Q: The target is a nucleoplasmin-like domain-containing protein from Daphnia.

Target sequence: MQACPSDRSFWGMAIQPGIKHSFTVERPLHVSKATIDIRSIMKKNAAVTSLLVDSEDYKEIVLCNLYMTQGLTCPSNYKSLKPEADLNLYFKAGQKITFFSAKHVSSESGLKEAVIHLSGYQL

Starting minibinder: MDEKILELGKKYYKKMLQEIRKSEGKDVEVSIEKIGDYAIIYKNGRVLIREPFEDLEAMVEILSQ

Here is the predicted structure of the unmutated complex.
């Protein structure tokens, strides 16, 4: 039997820009971290991206903001890199959820939405 | 200078939310409040996210270059 005495198994998902990733949680799920895939922004100077979630009970909840610059010098007055965020999200079996990302843009189009990797565990 | 960060942050969050909602065609109300070292962003009167103010500053700086 593969039922490990351990109480956890690895879970992961990649969130592609422009795509809503819907699924029904089959086992209790903890989403622990979101990380920008830096390869997904190699051709752009910057990414500023929100990770969002929809559920039956709530819509458009921002879970974290991630940002980084590729090949740019940050202004001297602040740190401009946040390629990852710790999350502490618990989802119950049977819960239908949708993860998606949304980019922030100034007046100029051209910032690319990044691929966001979610990682965590299932019980 | 905090007031300018809050103003631009509101603008950028509103723009993102409007893009998400394009099929609804409705305006969304955004406000942002600085409490201590945190920014609390509100969507239609409900908390959207609570984040360190320095993260809001970084986002605004990147988007405003």
């Amino acid at each position: 039997m593969q039922a490990c005495p351990s109480d956890r198994s690895f879970w992961g998902m990649a969130i592609q820009p422009g795509i809503k990733h819907s699924f029904t949680v089959e086992r209790p799920l903890h989403v622990s971290k979101a990380t920008i895939d830096i390869r997904s922004i190699m051709k752009k100077n910057a990414a500023v991206t929100s990770l969002l979630v929809d559920s039956e009970d709530y819509k458009e909840i921002v879970l974290c903001n991630l940002y980084m610059t590729q090949g740019l010098t940050c202004p001297s007055n602040y740190k401009s890199l946040k390629p990852e965020a710790d999350l502490n999200l618990y989802f119950k079996a049977g819960q239908k959820i949708t993860f998606f990302s949304a980019k922030h843009v100034s007046s100029e189009s051209g910032l690319k939405e990044a691929v966001i990797h979610l990682s965590g565990y299932q019980l | 200078m905090d007031e300018k960060i809050l103003e631009l942050g509101k603008k950028y969050y509103k723009k993102m939310l409007q893009e998400i909602r394009k099929s609804e065609g409705k305006d969304v109300e955004v406000s942002i409040e600085k409490i201590g070292d945190y920014a609390i962003i509100y969507k239609n009167g409900r908390v959207l996210i609570r984040e360190p103010f320095e993260d809001l500053e970084a986002m605004v700086e990147i988007l405003s270059q």

A: All structures and binding outcomes here are computed, and none is measured.

Q: What does p.Lys15Asp/p.Met16Trp/p.Leu17Gln/p.Ile62Val do to the binder?

A: It ranks far worse and is dropped. In the parent sequence, first-helix Lys15 and Met16 lie against the target's 102–106 loop, Leu17 grazes target Glu60, and second-helix Ile62 packs against target Val48, Tyr67, Thr69 and Ser80. The variant has no reliable pose, and no single substitution can be blamed.

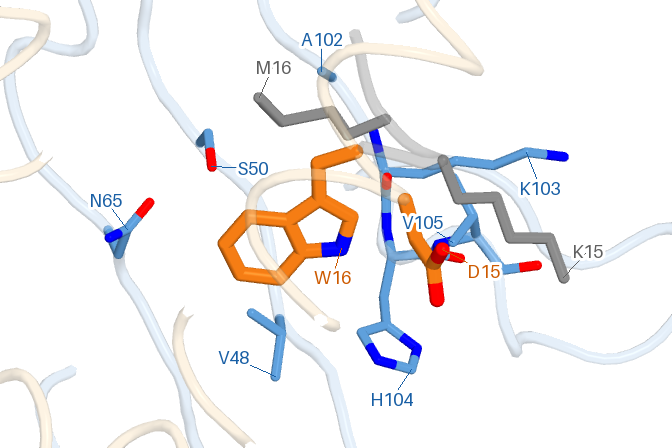
Binder p.Met16Trp/p.Lys15Asp near target Ala102, His104 and Val105, with old side chains gray, new ones orange and target residues blue. Here and below, any dashes link polar atoms that lie close in one sampled model; the text counts only contacts that most of the models share.

Q: What about p.Glu3Lys/p.Lys34Arg/p.Ile49Phe/p.Asp55Glu?

A: This ranks better and becomes the parent sequence. On the binder's third strand, Phe49 keeps isoleucine's contacts with target Val62 and Cys64 and adds Leu63. Second-helix Glu55 retains the salt bridge to target Lys82 but loses the hydrogen bond to target Tyr67. Positions 3 and 34 make no steady contact. Broader hydrophobic packing may help, though the credit cannot be separated.

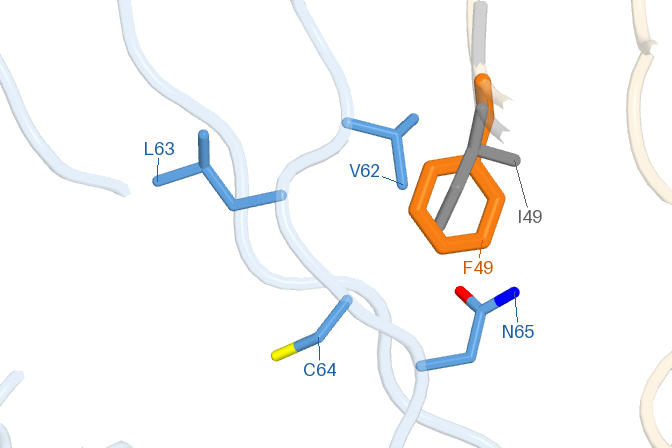
Binder p.Ile49Phe beside target Val62, Leu63 and Cys64.

Q: And p.Tyr12Pro/p.Arg21Lys/p.Glu51Asp/p.Ile62Ala?

A: It ranks far worse and is discarded. In the parent, Tyr12 touches target Ser106, Arg21 forms a salt bridge with target Glu60, Glu51 brushes target Asn65, and Ile62 rests on target Val48 and Tyr67. No dependable pose remains. Proline could disrupt the first helix, and alanine offers little packing surface.

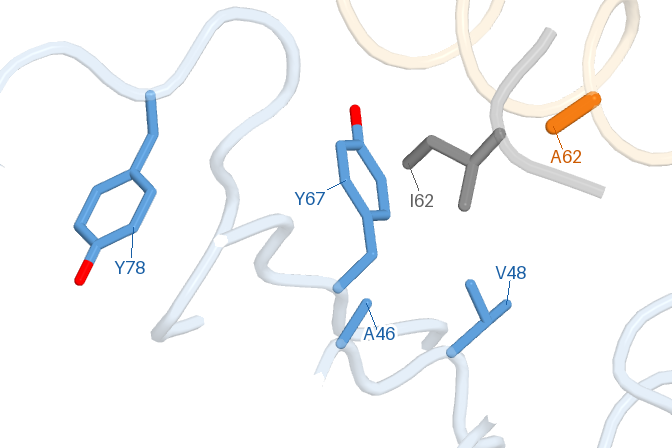
Binder p.Ile62Ala near target Val48 and Tyr67.

Q: How does p.Tyr38Asp/p.Ile41Thr/p.Phe49Ile/p.Glu55Asp fare?

A: Far worse, so the parent stays. Binder Ile49 reaches only target Val62, while Asp55 regains its hydrogen bond to target Tyr67. Second-strand positions 38 and 41 make no steady target contact, but polar replacements there might weaken the binder's fold.

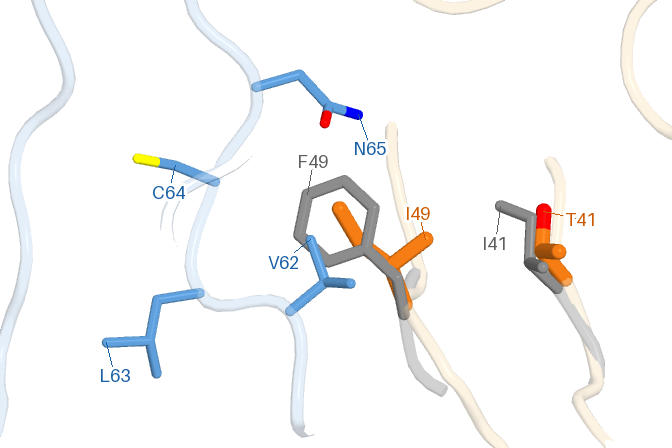
Binder p.Phe49Ile/p.Ile41Thr, with target Val62, Leu63 and Cys64.

Q: What happens with p.Tyr12Phe/p.Leu17Ile/p.Ala58Tyr/p.Glu61Ile?

A: The variant ranks far worse and is set aside. In the parent, Tyr12 and Leu17 meet target Ser106 and, faintly, Glu60, while binder Glu61 has no steady partner. Second-helix Ala58 sits against target Tyr67, where a large ring might not fit, but without a credible pose that remains a guess.

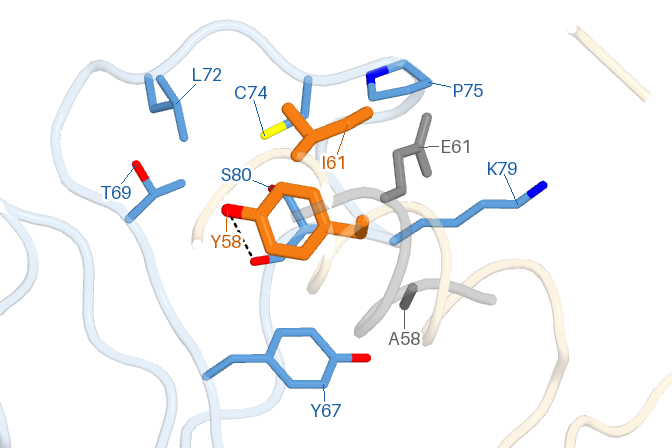
Binder p.Ala58Tyr/p.Glu61Ile near target Tyr67, Pro75 and Ser80.

Q: What does p.Glu61Tyr do?

A: It ranks about the same and is not kept. Where glutamate has no steady contact, the binder's tyrosine hydrogen-bonds to the backbone of target Thr73 and packs against Cys74, Pro75 and Tyr78. Extra contacts need not improve a design.

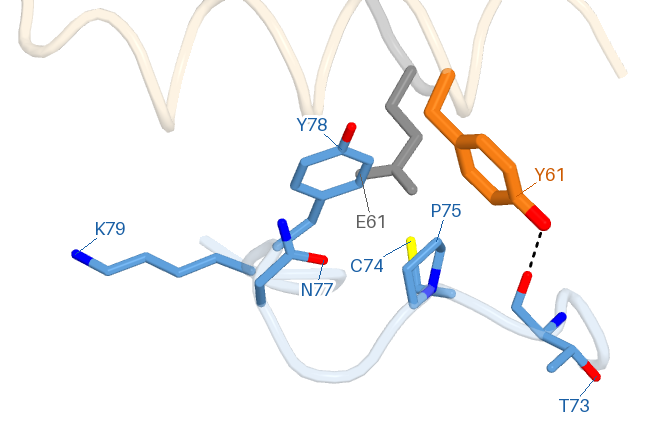
Binder p.Glu61Tyr beside target Thr73, Cys74, Pro75 and Tyr78.

Q: And p.Leu48Asn?

A: It is predicted to impair binding severely and is rejected. Leu48, on the binder's third strand, packs against target Val62, whereas asparagine yields no trustworthy pose. A polar amide probably suits this hydrophobic contact poorly.

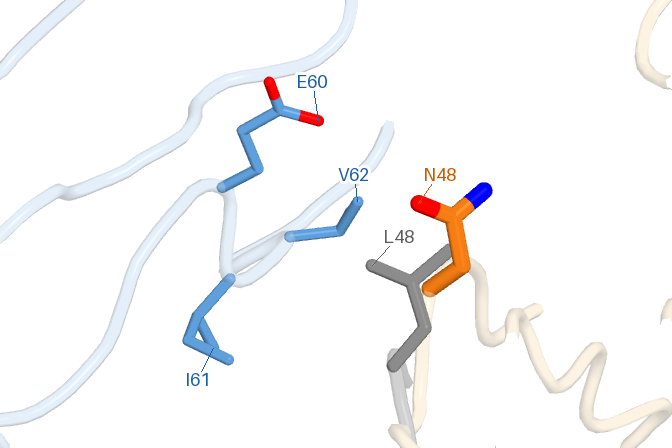
Binder p.Leu48Asn near target Glu60 and Val62.

Q: What about p.Ile32Leu/p.Leu48Phe?

A: This ranks far worse, leaving the parent in place. Binder Phe48 meets target Val62 just as leucine does, and first-strand position 32 has no steady contact either way. The contacts do not explain the drop.

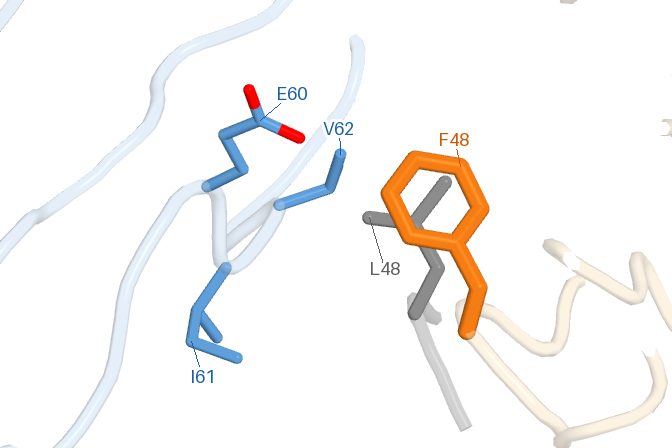
Binder p.Leu48Phe with target Glu60, Ile61 and Val62.

Q: And p.Arg21Tyr/p.Leu48Phe?

A: It ranks worse and is not adopted. Binder Tyr21 trades the salt bridge to target Glu60 for a hydrogen bond and packing, while Phe48 stays on target Val62. Binder Met16 loses target Ser50, and Ile20 loses target Leu52 and Phe100. The missing charge pair and looser first helix may both matter.

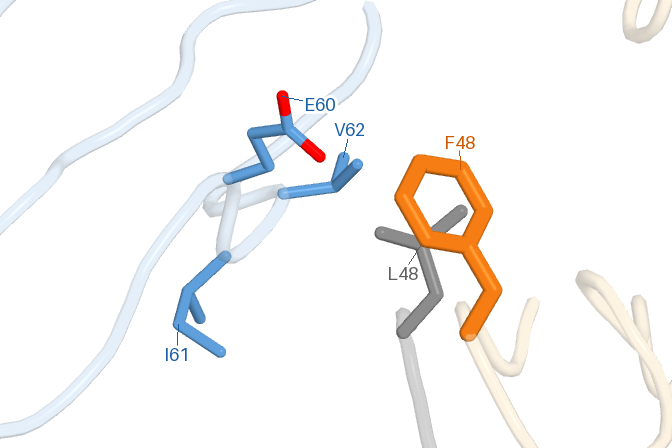
Binder p.Leu48Phe near target Glu60 and Val62.

Q: How does p.Tyr12Trp/p.Ala58Val/p.Glu61Asp/p.Ile62Ala rank?

A: Far worse, and it is dropped. It alters the binder residues touching target Ser106 (Tyr12), Tyr67 (Ala58 and Ile62) and Val48 (Ile62), plus the unengaged Glu61, and no convincing pose emerges. Shrinking Ile62 again accompanies a large loss, though never on its own.

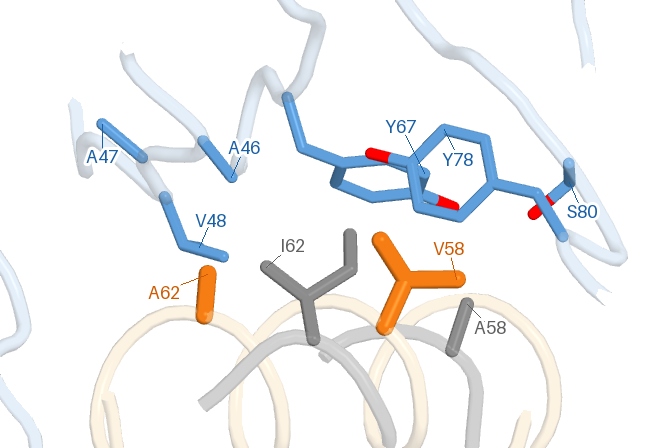
Binder p.Ile62Ala/p.Ala58Val laid onto the parent's pose, near target Val48 and Tyr67.

Q: What does p.Leu8Glu do?

A: It is predicted to improve binding and is carried forward. Neither residue at this first-helix position steadily touches the target, but the neighboring contacts change. Binder Tyr12 gains packing on target Val48 and a hydrogen bond to Ser50, and binder Met16 trades target Ser50 and His104 for Leu52. Binder Tyr13 also leaves His104. The benefit seems indirect, perhaps from the helix settling differently.

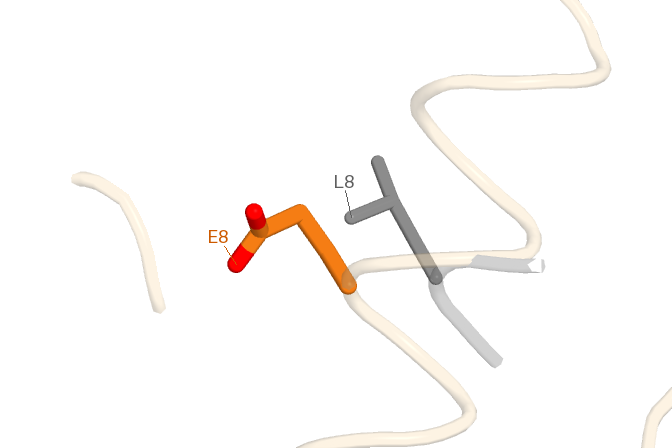
Binder p.Leu8Glu, with no target residue close enough to draw.

Q: What about p.Ile35Glu/p.Leu48Phe?

A: This ranks better and becomes the parent sequence. Binder Phe48 now covers target Glu60 as well as Val62, and binder Glu55 gains packing on target Tyr67, although Phe49 loses target Leu63 and Cys64. First-strand position 35 makes no steady contact before or after. Since Phe48 also appears in two poorer variants, its value may depend on context, or Glu35 may supply the gain.

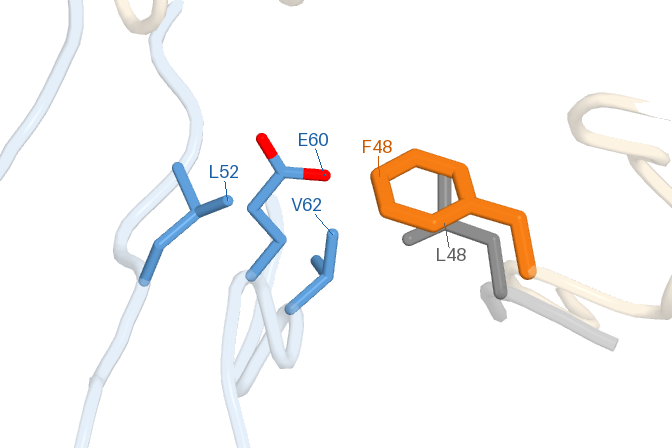
Binder p.Leu48Phe beside target Leu52, Glu60 and Val62.

Q: And p.Phe49Met/p.Ala58Trp?

A: The pair ranks far worse and is discarded. Binder Met49 keeps the contact with target Val62. Alanine at 58 lies against target Tyr67 and Ser80, while tryptophan reaches Tyr67, Lys79, Leu81 and Lys82. However, binder Glu51 and Met59 lose target Asn65, and Glu55 loses its packing on target Tyr67. The bulky ring may displace its neighbors.

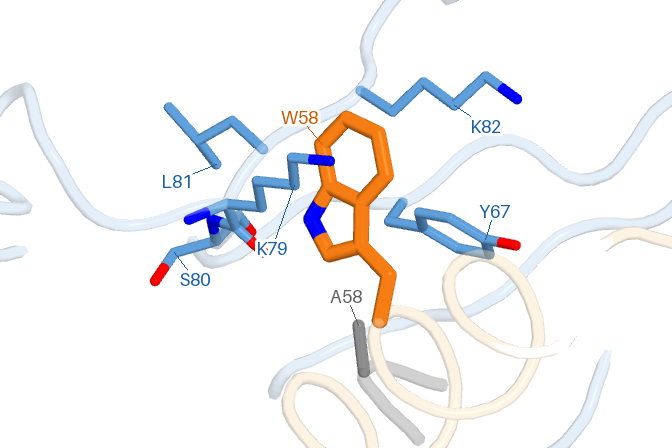
Binder p.Ala58Trp among target Tyr67, Lys79, Leu81 and Lys82.

Q: What does p.Phe49Met do alone?

A: The ranking is essentially unchanged, so Phe49 stays. Both hydrophobic side chains pack against target Val62. This points to Trp58 as the main problem in the preceding pair.

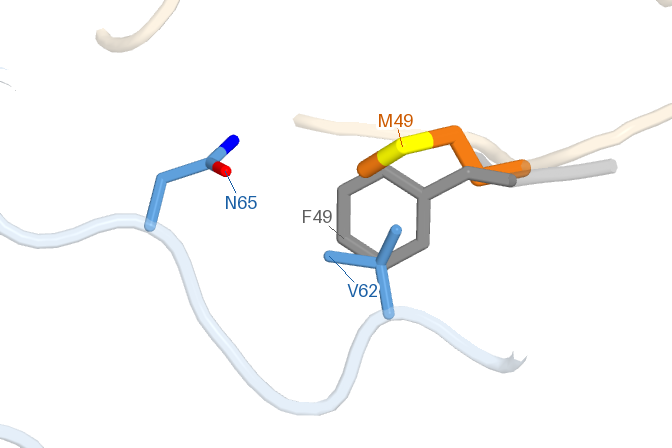
Binder p.Phe49Met near target Val62 and Asn65.

Q: How about p.Ile62Lys?

A: It is predicted to impair binding sharply and is rejected. Binder Ile62 nestles against target Val48, Tyr67, Met68 and Thr69, and lysine gives no reliable pose. Burying a charge in this largely hydrophobic patch is probably costly.

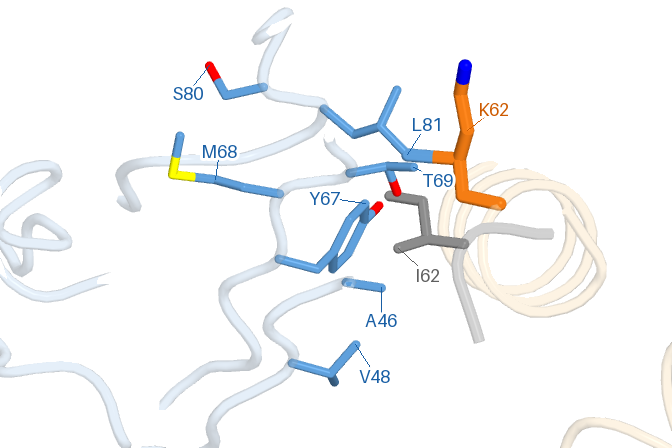
Binder p.Ile62Lys near target Val48, Tyr67, Met68 and Thr69.

Q: And p.Ile62Tyr?

A: This also ranks far worse, and isoleucine stays. Tyrosine keeps target Val48 and Tyr67 but trades Met68 and Thr69 for Ala46 and Ala47, hydrogen-bonding to the latter's backbone. Despite some gains elsewhere, binder Glu51 loses its hydrogen bond to target Asn65, and Phe48 and Glu55 lose packing on target Glu60 and Tyr67, respectively. The site seems to favor a compact aliphatic shape.

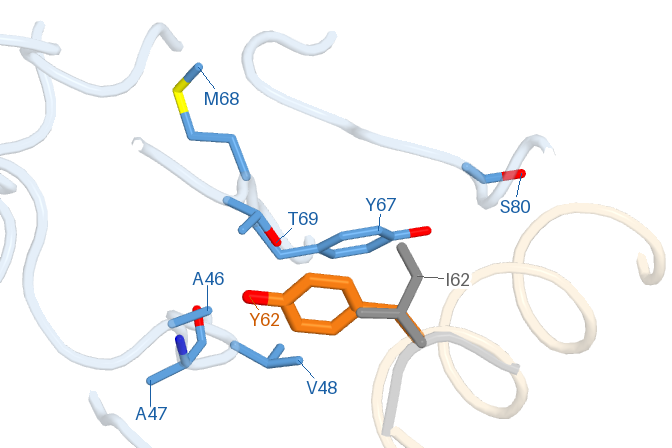
Binder p.Ile62Tyr near target Ala46, Ala47, Val48 and Tyr67, with the old binder laid onto the new pose.

Q: What does p.Glu51Gly do?

A: It ranks far worse and is not kept. Third-strand Glu51 hydrogen-bonds to target Asn65, which glycine hardly reaches. The pose shifts and new contacts form, but binder Tyr12 loses target Val48 and Ser50, and Tyr13 loses its own bond to Asn65. Glutamate probably helps position the binder, and glycine may also loosen the strand.

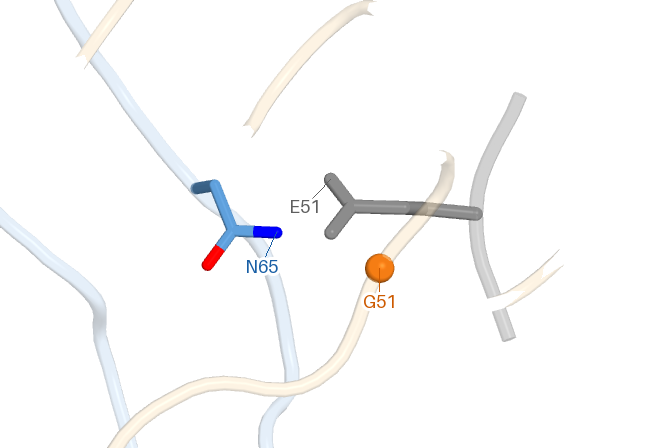
Binder p.Glu51Gly beside target Asn65.

Q: Which design ranks best overall?

A: The one carrying p.Glu3Lys/p.Leu8Glu/p.Lys34Arg/p.Ile35Glu/p.Leu48Phe/p.Ile49Phe/p.Asp55Glu. It ranks far better than the start, and its interface is predicted with confidence.

Its sequence is: MDKKILEEGKKYYKKMLQEIRKSEGKDVEVSIEREGDYAIIYKNGRVFFREPFEELEAMVEILSQ

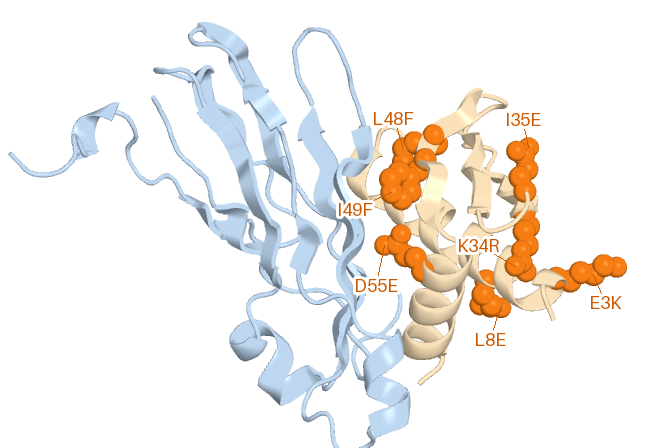
The whole final complex, with the target pale blue, the binder pale orange and side chains that differ from the start as orange spheres.

Q: What does this target want from a binder?

A: The predictions favor hydrophobic packing supported by well-placed polar partners. Around target Val48 and Tyr67, that means isoleucine at binder position 62, flanked by Met59, Leu63 and a small Ala58. Target Val62 suits hydrophobic residues at binder positions 48 and 49, with phenylalanine or methionine serving at 49. Binder Met16 and Ile20 cover target Leu52, Phe100 and Ala102.

Among polar contacts, binder Glu51 and Tyr13 hydrogen-bond to target Asn65, and Tyr12 to target Ser50. Binder Arg21 and Lys43 pair with target Glu60, and binder Glu55 with target Lys82. Only Glu51 of these is varied alone. Glutamate at binder position 8 is also favored, despite making no steady contact.

The predictions disfavor lysine or tyrosine at binder position 62, asparagine at 48, glycine at 51 and probably bulk at 58, and they give little reward for new contacts at 61.